Researcher: A helix face made of small side chains gives a binder little to grip, and the loops beside it mix greasy groups with polar backbone. That is the problem at this site on the bacterial UPF0102 protein SAMN02910280_0765, and the binder facing it is a nanobody.

The target sequence is: MTKTEIGKLGEESVCTYLTERGYNIVARNYRIKGGEIDIIAENGDYIAFVEVKSRKPDSMLSGFEAVNKRKRGLIIKTAADYCCKHPNMLQPRFDVAQVIISDSKVLSIDYITNAYDTTGYNFIF

The starting nanobody is: EVQLVESGGGLVQPGRSLTLSCAASGFVSSISGMGWYRQAPGKQRELVAAIVLGVPLYADSVKGRFTISRDNAKNSIYLQMNSLRPEDTALYYCAAQTRGSSGWSYWGQGTQVTVSS

Co-folded model of the target and the binder:
């Protein structure tokens, strides 16, 4: 599988994972200039901005890889744009899903709610 | 309920600066975003600048000229408008969105900004 095909399978598997848990997928691959969010999903309480990390089972790269500070800033800006254009009553949440894929098959999903927040990005409200 | 009061509008010459203020009162703890919209005669209301999730957002037409800021202690936002142009002439509205309502549900009365020589 190409890297693009692995990424797509991972993203689709996380969408299924979320819908099985009562989430509604409201956007995929939401883009602004300089930022992108893989999945935006809602339940009755939260709007989740989800980063999907799809990987092969490689021992050198196994284990959870956090979203770095620069990418967190871009995702937060993109989420703010979404919420400005789509006002809602839900609490924002920034999640990470790590998906292990081998031979076109999803082996595991490790889903982390509240993986980060807006702390340290000079946000005042 | 949230109430919004704008001030600071006026008549200015092109190239000059002006600062708008908006004070929020009432149930301010529910505010999740605040911003400025403007409406010129015969045109639709358009976003100028907003702070949502603590992130300042700007319309392309004002980037580099306008700066939005917030004073949490006063529950106020400000719009610093530099290098004003005749096309910035409009009625400027303060707006707020809250976690308890859908959309930009609270609006001020508006403050007029007129840029002409």
């Amino acid at each position: 599988m190409t890297k693009t095909e692995i990424g797509k399978l991972g993203e689709e598997s996380v969408c299924t994972y979320l819908t099985e848990r009562g989430y509604n997928i409201v956007a995929r691959n939401y883009r602004i200039k300089g930022g992108e969010i893989d999945i935006i999903a809602e339940n009755g309480d939260y709007i989740a901005f989800v980063e999907v990390k799809s990987r092969k089972p490689d021992s050198m790269l196994s284990g959870f890889e956090a979203v770095n500070k620069r990418k967190r800033g871009l995702i937060i800006k993109t989420a703010a744009d979404y919420c400005c254009k789509h006002p809602n009553m839900l609490q924002p949440r920034f999640d990470v899903a790590q998906v292990i894929i081998s031979d076109s098959k999803v082996l595991s999903i490790d889903y982390i709610t509240n993986a980060y927040d807006t702390t340290g990005y000079n946000f005042i409200f | 309920e949230v109430q919004l009061v704008e001030s600071g509008g006026g008549l200015v010459q092109p190239g000059r600066s002006l600062t708008l203020s908006c004070a929020a009162s009432g149930f301010v703890s529910s505010i999740s975003g605040m911003g400025w919209y403007r409406q010129a005669p015969g045109k639709q209301r358009e976003l100028v600048a907003a702070i949502v999730l603590g992130v300042p957002l700007y319309a392309d037409s004002v980037k580099g000229r306008f700066t939005i800021s917030r004073d949490n202690a006063k529950n106020s936002i400000y719009l610093q408008m530099n290098s004003l142009r005749p096309e910035d002439t409009a009625l400027y509205y303060c707006a707020a969105q809250t976690r308890g309502s859908s959309g930009w549900s609270y609006w001020g009365q508006g403050t007029q900004v007129t840029v002409s020589s």

Where do the two meet?

Modeller: Every structure and every effect on binding described here is computed, not measured. Numbering runs sequentially along each chain, with no antibody scheme. The binder's CDR2 loop lays Val52, Leu53, Val55 and Leu57 against the target helix around Ala80 and Cys84. In CDR1, Ile31 and Met34 meet target Phe125, and in CDR3, Trp104 hydrogen-bonds to the backbone of target Cys84.

Researcher: With that as the working design, what does V55A/R99N do?

Modeller: It is predicted to be harmful and is not kept. Binder Val55 rests against target Lys77, Ala80 and Phe123, while Arg99 in CDR3 only grazes target Met89 and Gln91. The mutant has no reliable pose. Losing valine's two methyl groups may thin the packing, but that cannot be separated from losing arginine's charge.

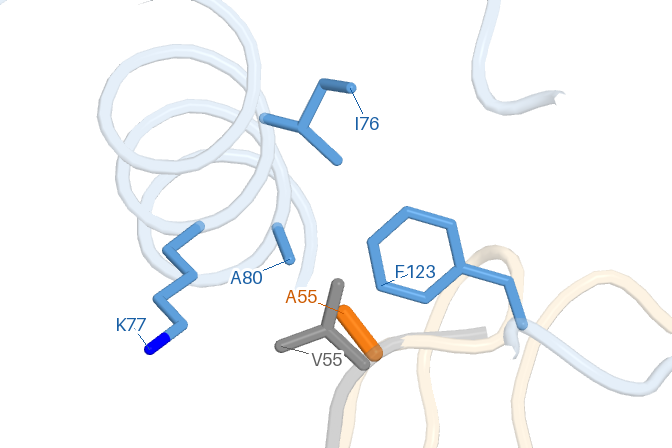
V55A laid onto the earlier pose, with the old side chain in gray, the new in orange, and target Ile76, Lys77, Ala80 and Phe123 in blue. In every panel, a dashed line is a polar contact in that particular model; some don't hold up in repeat predictions, and the text doesn't count them.

Researcher: And L53F, in CDR2?

Modeller: This edit is also predicted to be harmful, so leucine stays. Binder Leu53 fits against target Ala79, Ala80 and Pro92, and with phenylalanine the nanobody cannot be placed with confidence. Both residues are hydrophobic, which suggests that the trouble is the ring's size or flat shape.

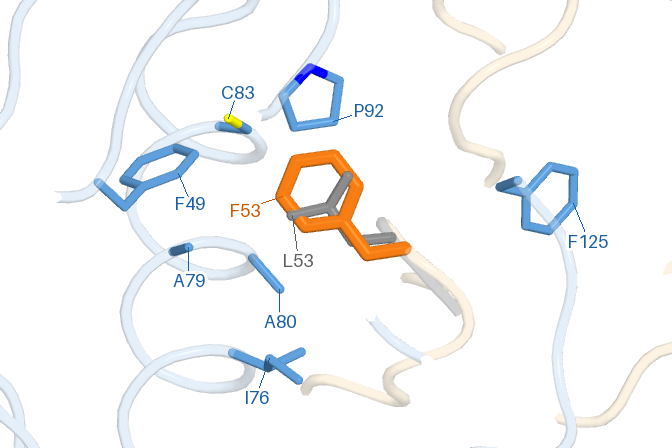
L53F among target Ile76, Ala79, Ala80, Cys83 and Pro92.

Researcher: What about M34V, in CDR1?

Modeller: That is predicted to be helpful, and Val34 enters the working design. Binder Met34 lies against target Phe125, whereas valine makes no lasting contact with the target, so the contacts don't explain the gain. A short, branched side chain might suit the nanobody's own fold better.

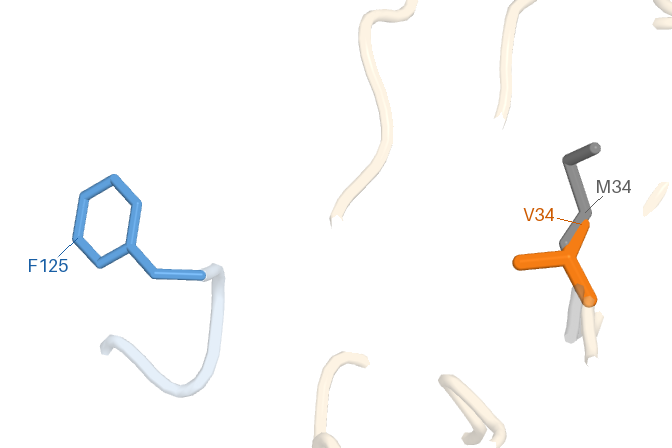
M34V shown with target Phe125.

Researcher: How does P56D/G103R fare?

Modeller: The pair is predicted to be harmful and is dropped. In CDR2, Pro56 leans on target Phe123, but aspartate finds no steady partner. In CDR3, Gly103 skims target Pro87 and Asn88, while arginine meets target Met89 and makes a main-chain hydrogen bond with the backbone of Asn88. The pose shifts, bringing binder Ala24 to target Phe125, and binder Ile31 and Val34 to target Ile124. Meanwhile binder Val52 loses target Cys83, and binder Trp104 loses target Pro87. The new contacts apparently don't repay those losses.

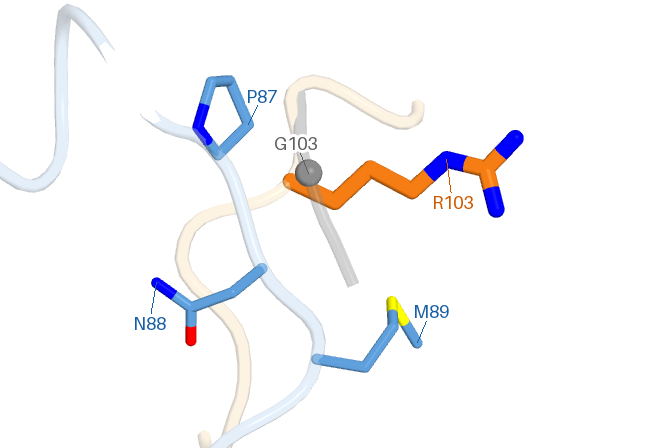
G103R near target Pro87, Asn88 and Met89, with the old binder laid onto the new pose.

Researcher: What happens with S101R/S102P, in CDR3?

Modeller: Together they are predicted to be helpful, and both carry forward. Binder Ser101 only brushes target Asn88, and Ser102 has no consistent contact. Their replacements each touch target Met89 lightly. Such faint contacts explain little. Proline restricts the backbone and may steady the loop, though either edit could be responsible.

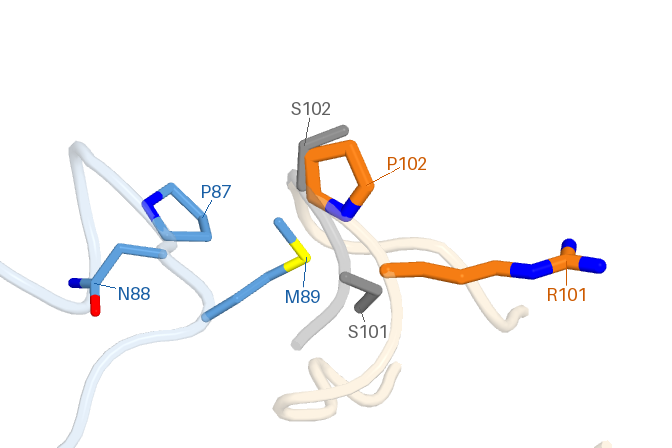
S101R/S102P beside target Pro87, Asn88 and Met89.

Researcher: And the mutant S32V/L53F?

Modeller: It is predicted to be very harmful, leaving the working design unchanged. Ser32 in CDR1 just reaches target Ile124, and binder Leu53 sits against target Ala79, Ala80 and Pro92. No trustworthy pose emerges after the edits. The penalty exceeds that of L53F alone, but the background has changed too, so Val32 may not account for the difference.

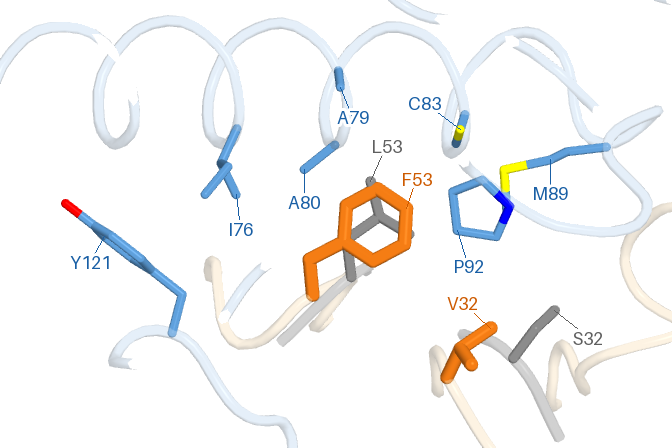
S32V/L53F with target Ala79, Ala80, Met89, Pro92 and Tyr121.

Researcher: What does L57N do in CDR2?

Modeller: On its own it is predicted to be strongly harmful, so Leu57 remains. In the working design, this leucine covers target Ala80 and Cys84. Asparagine retains only Cys84, and binder Val52 also loses target Ala80, although binder Asn72 picks up target Phe125. An amide is close to leucine in size but needs hydrogen-bond partners, which this mostly nonpolar patch probably cannot supply.

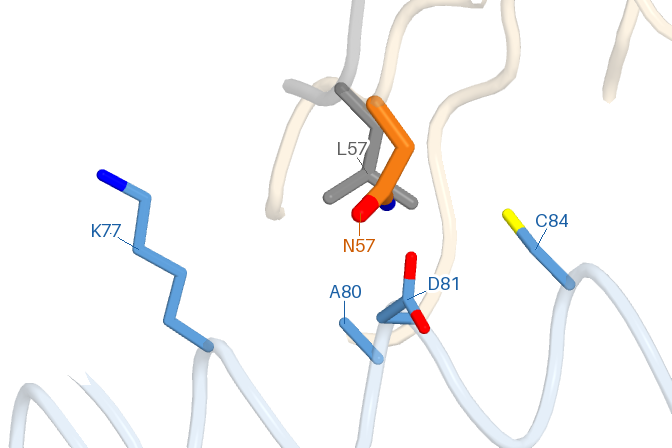
L57N facing target Lys77, Ala80, Asp81 and Cys84.

Researcher: How about L53V?

Modeller: Valine is predicted to be very harmful here and is not adopted. Leucine's packing against target Ala79, Ala80 and Pro92 gives way to an uncertain placement of the whole binder. Valine is one carbon smaller and branches closer to the backbone, so it may fall short. Taken with L53F, this suggests that hydrophobicity is not enough without the matching shape.

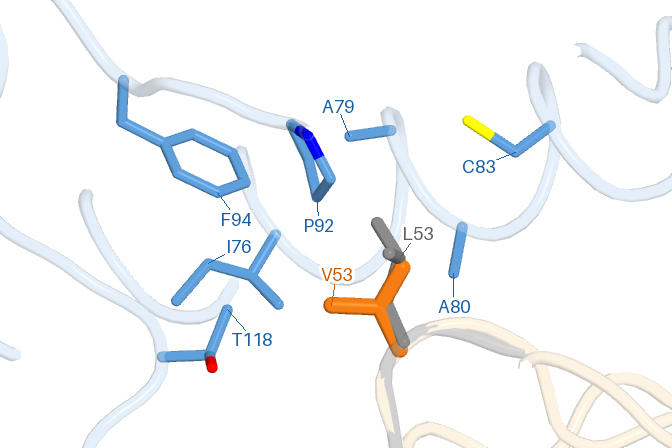
L53V laid onto the earlier pose, near target Ala79, Ala80, Pro92 and Phe94.

Researcher: What comes of Q97M/G100I, in CDR3?

Modeller: This mutant is predicted to be helpful and becomes the working design. Binder Gln97 hydrogen-bonds to the backbone of target Cys83 and rests on target Pro87. Methionine gives up the bond and keeps the packing. Binder Ile100, like the glycine before it, only grazes target Met89, but binder Pro102 now settles against that residue. A more hydrophobic CDR3 may suit this target loop, though neither edit can be credited alone.

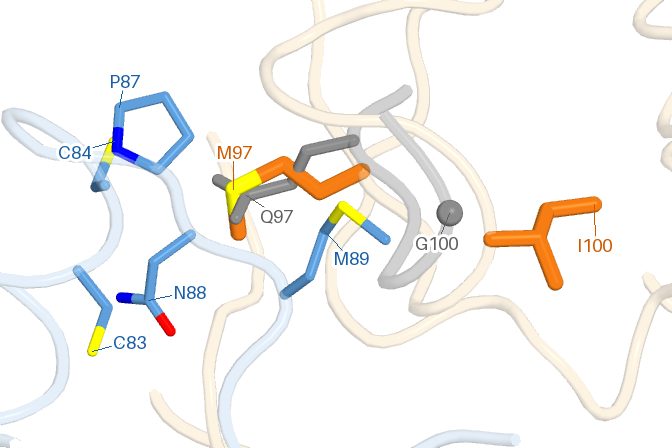
Q97M/G100I with target Cys83, Cys84, Pro87, Asn88 and Met89.

Researcher: And L57F/P102L?

Modeller: The combination is predicted to be severely harmful and is set aside. Beforehand, binder Leu57 spans target Ala80, Asp81 and Cys84, and binder Pro102 lies on target Met89. Afterward there is no dependable pose. The ring might crowd the helix, losing proline might loosen CDR3, or both.

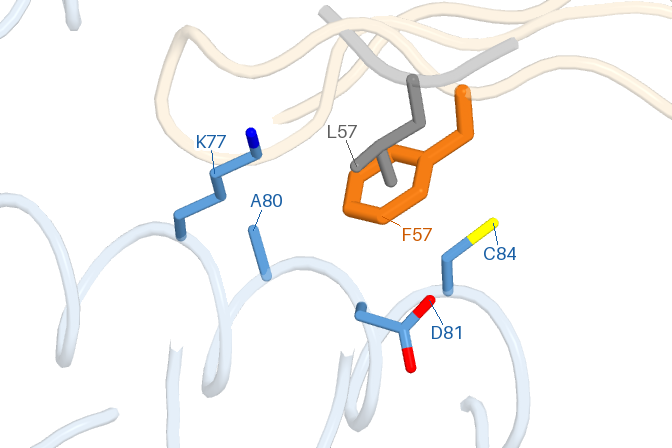
L57F beside target Lys77, Ala80, Asp81 and Cys84.

Researcher: What is the effect of V34M/R101L?

Modeller: It is predicted to be very harmful, so Val34 and Arg101 stay. Methionine turns binder Val34's faint touch on target Phe125 into real packing, leucine loses binder Arg101's light contact with target Met89, and the pose shifts. This agrees with the earlier preference for valine at position 34, although R101L may share the blame. Closer contact at one spot need not improve the whole interface.

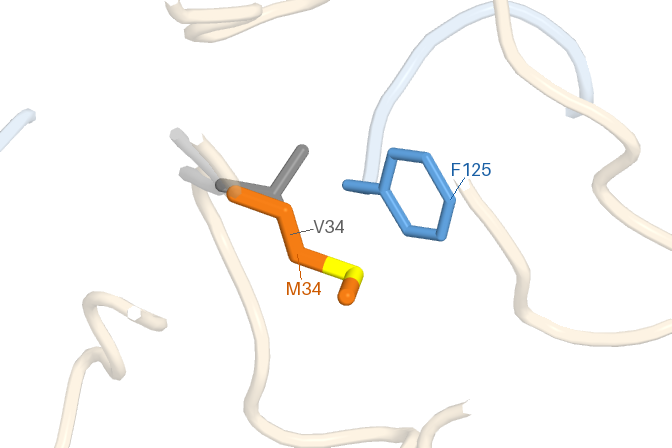
V34M and target Phe125, with the old binder laid onto the new pose.

Researcher: What about G54R, in CDR2?

Modeller: That edit is predicted to be harmless, with no clear gain, so the working design keeps glycine. Binder Gly54 skims target Asn122 and Phe123, and arginine skims target Thr118 and Phe123. The position probably lies at the rim, where a long, charged side chain can stay in water.

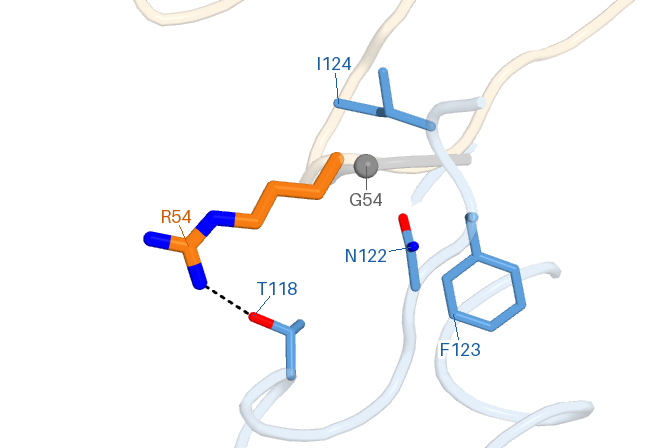
G54R near target Thr118, Asn122, Phe123 and Ile124.

Researcher: How does R101A/P102A compare?

Modeller: The two alanines are predicted to be strongly harmful, and neither is kept. Binder position 101 brushes target Met89 either way, but at position 102 proline's packing on Met89 fades to a light touch. That points toward proline's contact or rigidity, without ruling out a role for arginine.

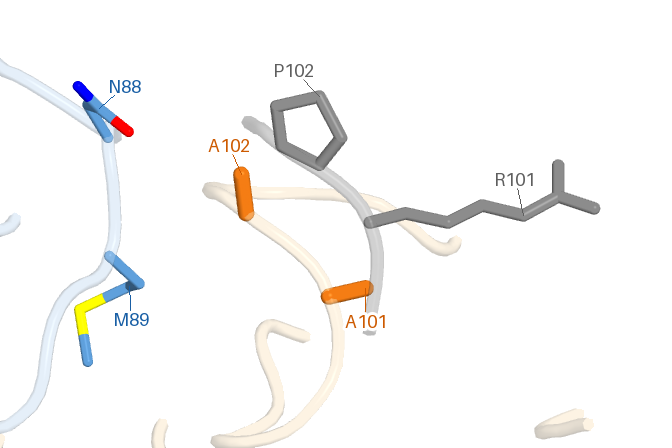
R101A/P102A with target Asn88 and Met89.

Researcher: And L53S/W104I?

Modeller: This pair is predicted to be very harmful, and the working design stands. The nanobody adopts a different pose. Where binder Leu53 meets target Ala79, Ala80 and Pro92, serine merely grazes target Phe125. Binder Trp104 lies against target Cys84 and Pro87 and hydrogen-bonds to the Cys84 backbone, whereas isoleucine has a backbone hydrogen bond to target Gln91. Shrinking both side chains plausibly removes what holds the original orientation.

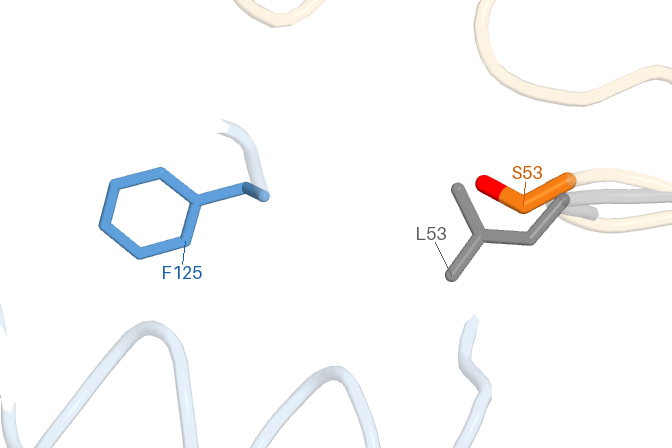
L53S and target Phe125, with the old binder laid onto the new pose.

Researcher: What does P102L/G103V do to CDR3?

Modeller: It is predicted to be severely harmful and is not carried forward. Binder Pro102 presses on target Met89, and binder Gly103 just touches target Pro87, while the mutant cannot be placed reliably. Proline fixes a bend and glycine permits backbone angles that valine resists, so the pair may maintain the loop's shape.

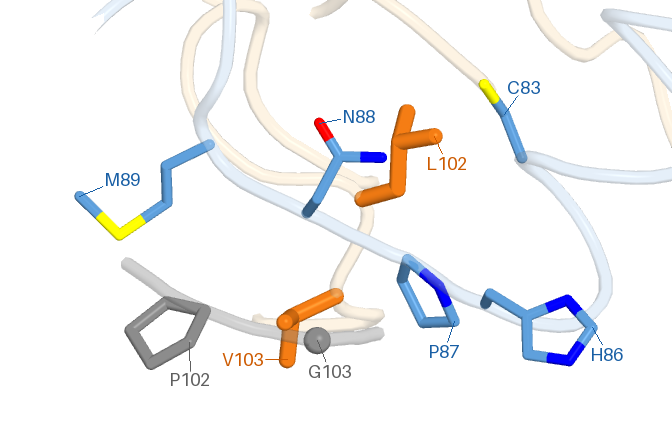
P102L/G103V laid onto the earlier pose, near target His86, Pro87, Asn88 and Met89.

Researcher: How about L53Y/W104R?

Modeller: Those edits are predicted to be strongly harmful, so both are dropped. The pose is different, and the hold of binder Leu53 and Trp104 on the target helix and nearby prolines is gone. Tyrosine instead lies against target Phe125 and hydrogen-bonds to its backbone, while arginine makes a backbone hydrogen bond to target Gln91. These bonds seem a poor substitute for the lost fit.

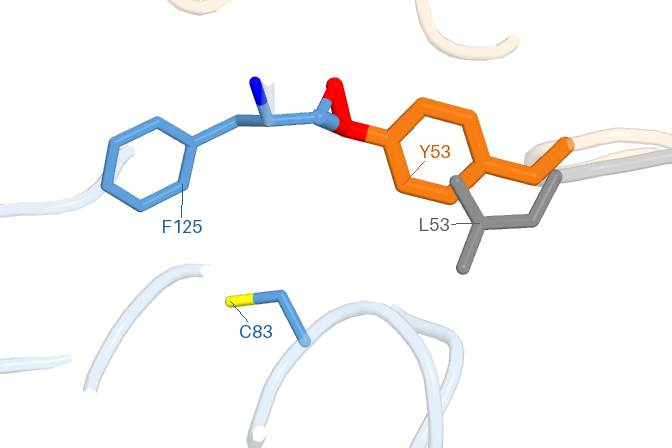
L53Y with target Cys83 and Phe125, the old binder laid onto the new pose.

Researcher: And L53F/G103V?

Modeller: The mutant is predicted to be very harmful, and the working design holds. Binder Leu53's packing on target Ala79, Ala80 and Pro92 and binder Gly103's light touch on target Pro87 give way to no convincing pose. L53F is already unfavorable alone. G103V may add backbone strain, but it never appears by itself.

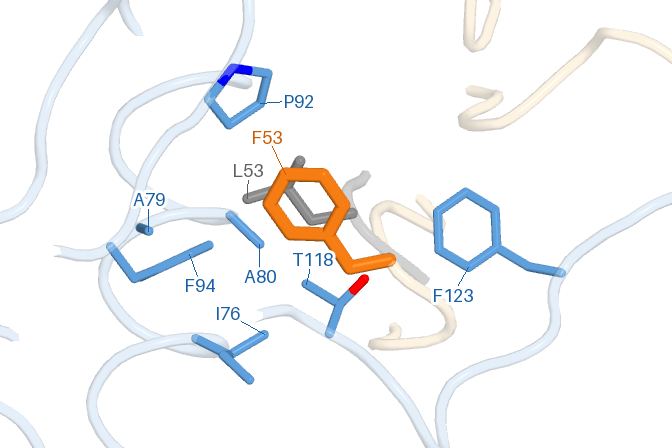
L53F among target Ile76, Ala79, Ala80, Pro92 and Phe94.

Researcher: Which design ranks highest overall?

Modeller: The one carrying M34V/Q97M/G100I/S101R/S102P. It is predicted to be far better than the start, with moderate confidence in its modelled interface.

Its sequence is: EVQLVESGGGLVQPGRSLTLSCAASGFVSSISGVGWYRQAPGKQRELVAAIVLGVPLYADSVKGRFTISRDNAKNSIYLQMNSLRPEDTALYYCAAMTRIRPGWSYWGQGTQVTVSS

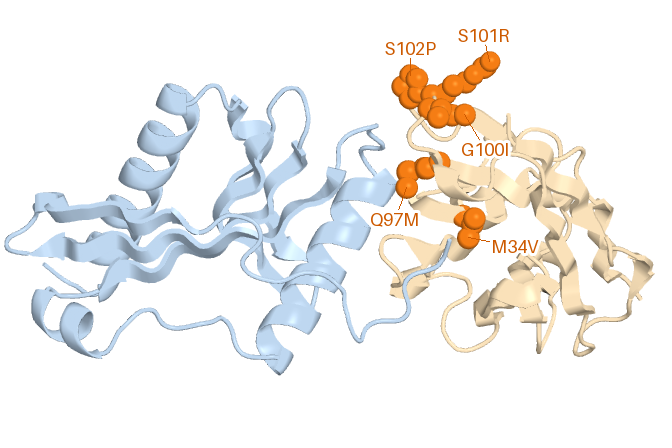
The whole final complex, with the target in pale blue, the binder in pale orange and the side chains that differ from the start as orange spheres.

Researcher: So what does this target want from a binder?

Modeller: The predictions favor closely fitting aliphatic side chains against the target helix, supplied by binder Val52, Leu53, Val55 and Leu57, with framework Leu47 alongside. Single edits make the clearest case for leucine at 53 and 57. In CDR3, they favor Met97 and Trp104 on target Pro87, the tryptophan's hydrogen bond to target Cys84, and binder Pro102 on target Met89, in a loop that also holds Ile100, Arg101 and Gly103. All of that CDR3 evidence comes from paired edits. The target's terminal Ile124 and Phe125 are covered by binder Ile31, Arg70 and Ile77, and nearby binder position 34 does better with valine than methionine.

Binder position 54 tolerates arginine, but the predictions disfavor an aromatic or smaller residue at 53, a polar amide at 57, and the combinations that replace Val55, Pro102, Gly103 or Trp104, even where new contacts appear elsewhere.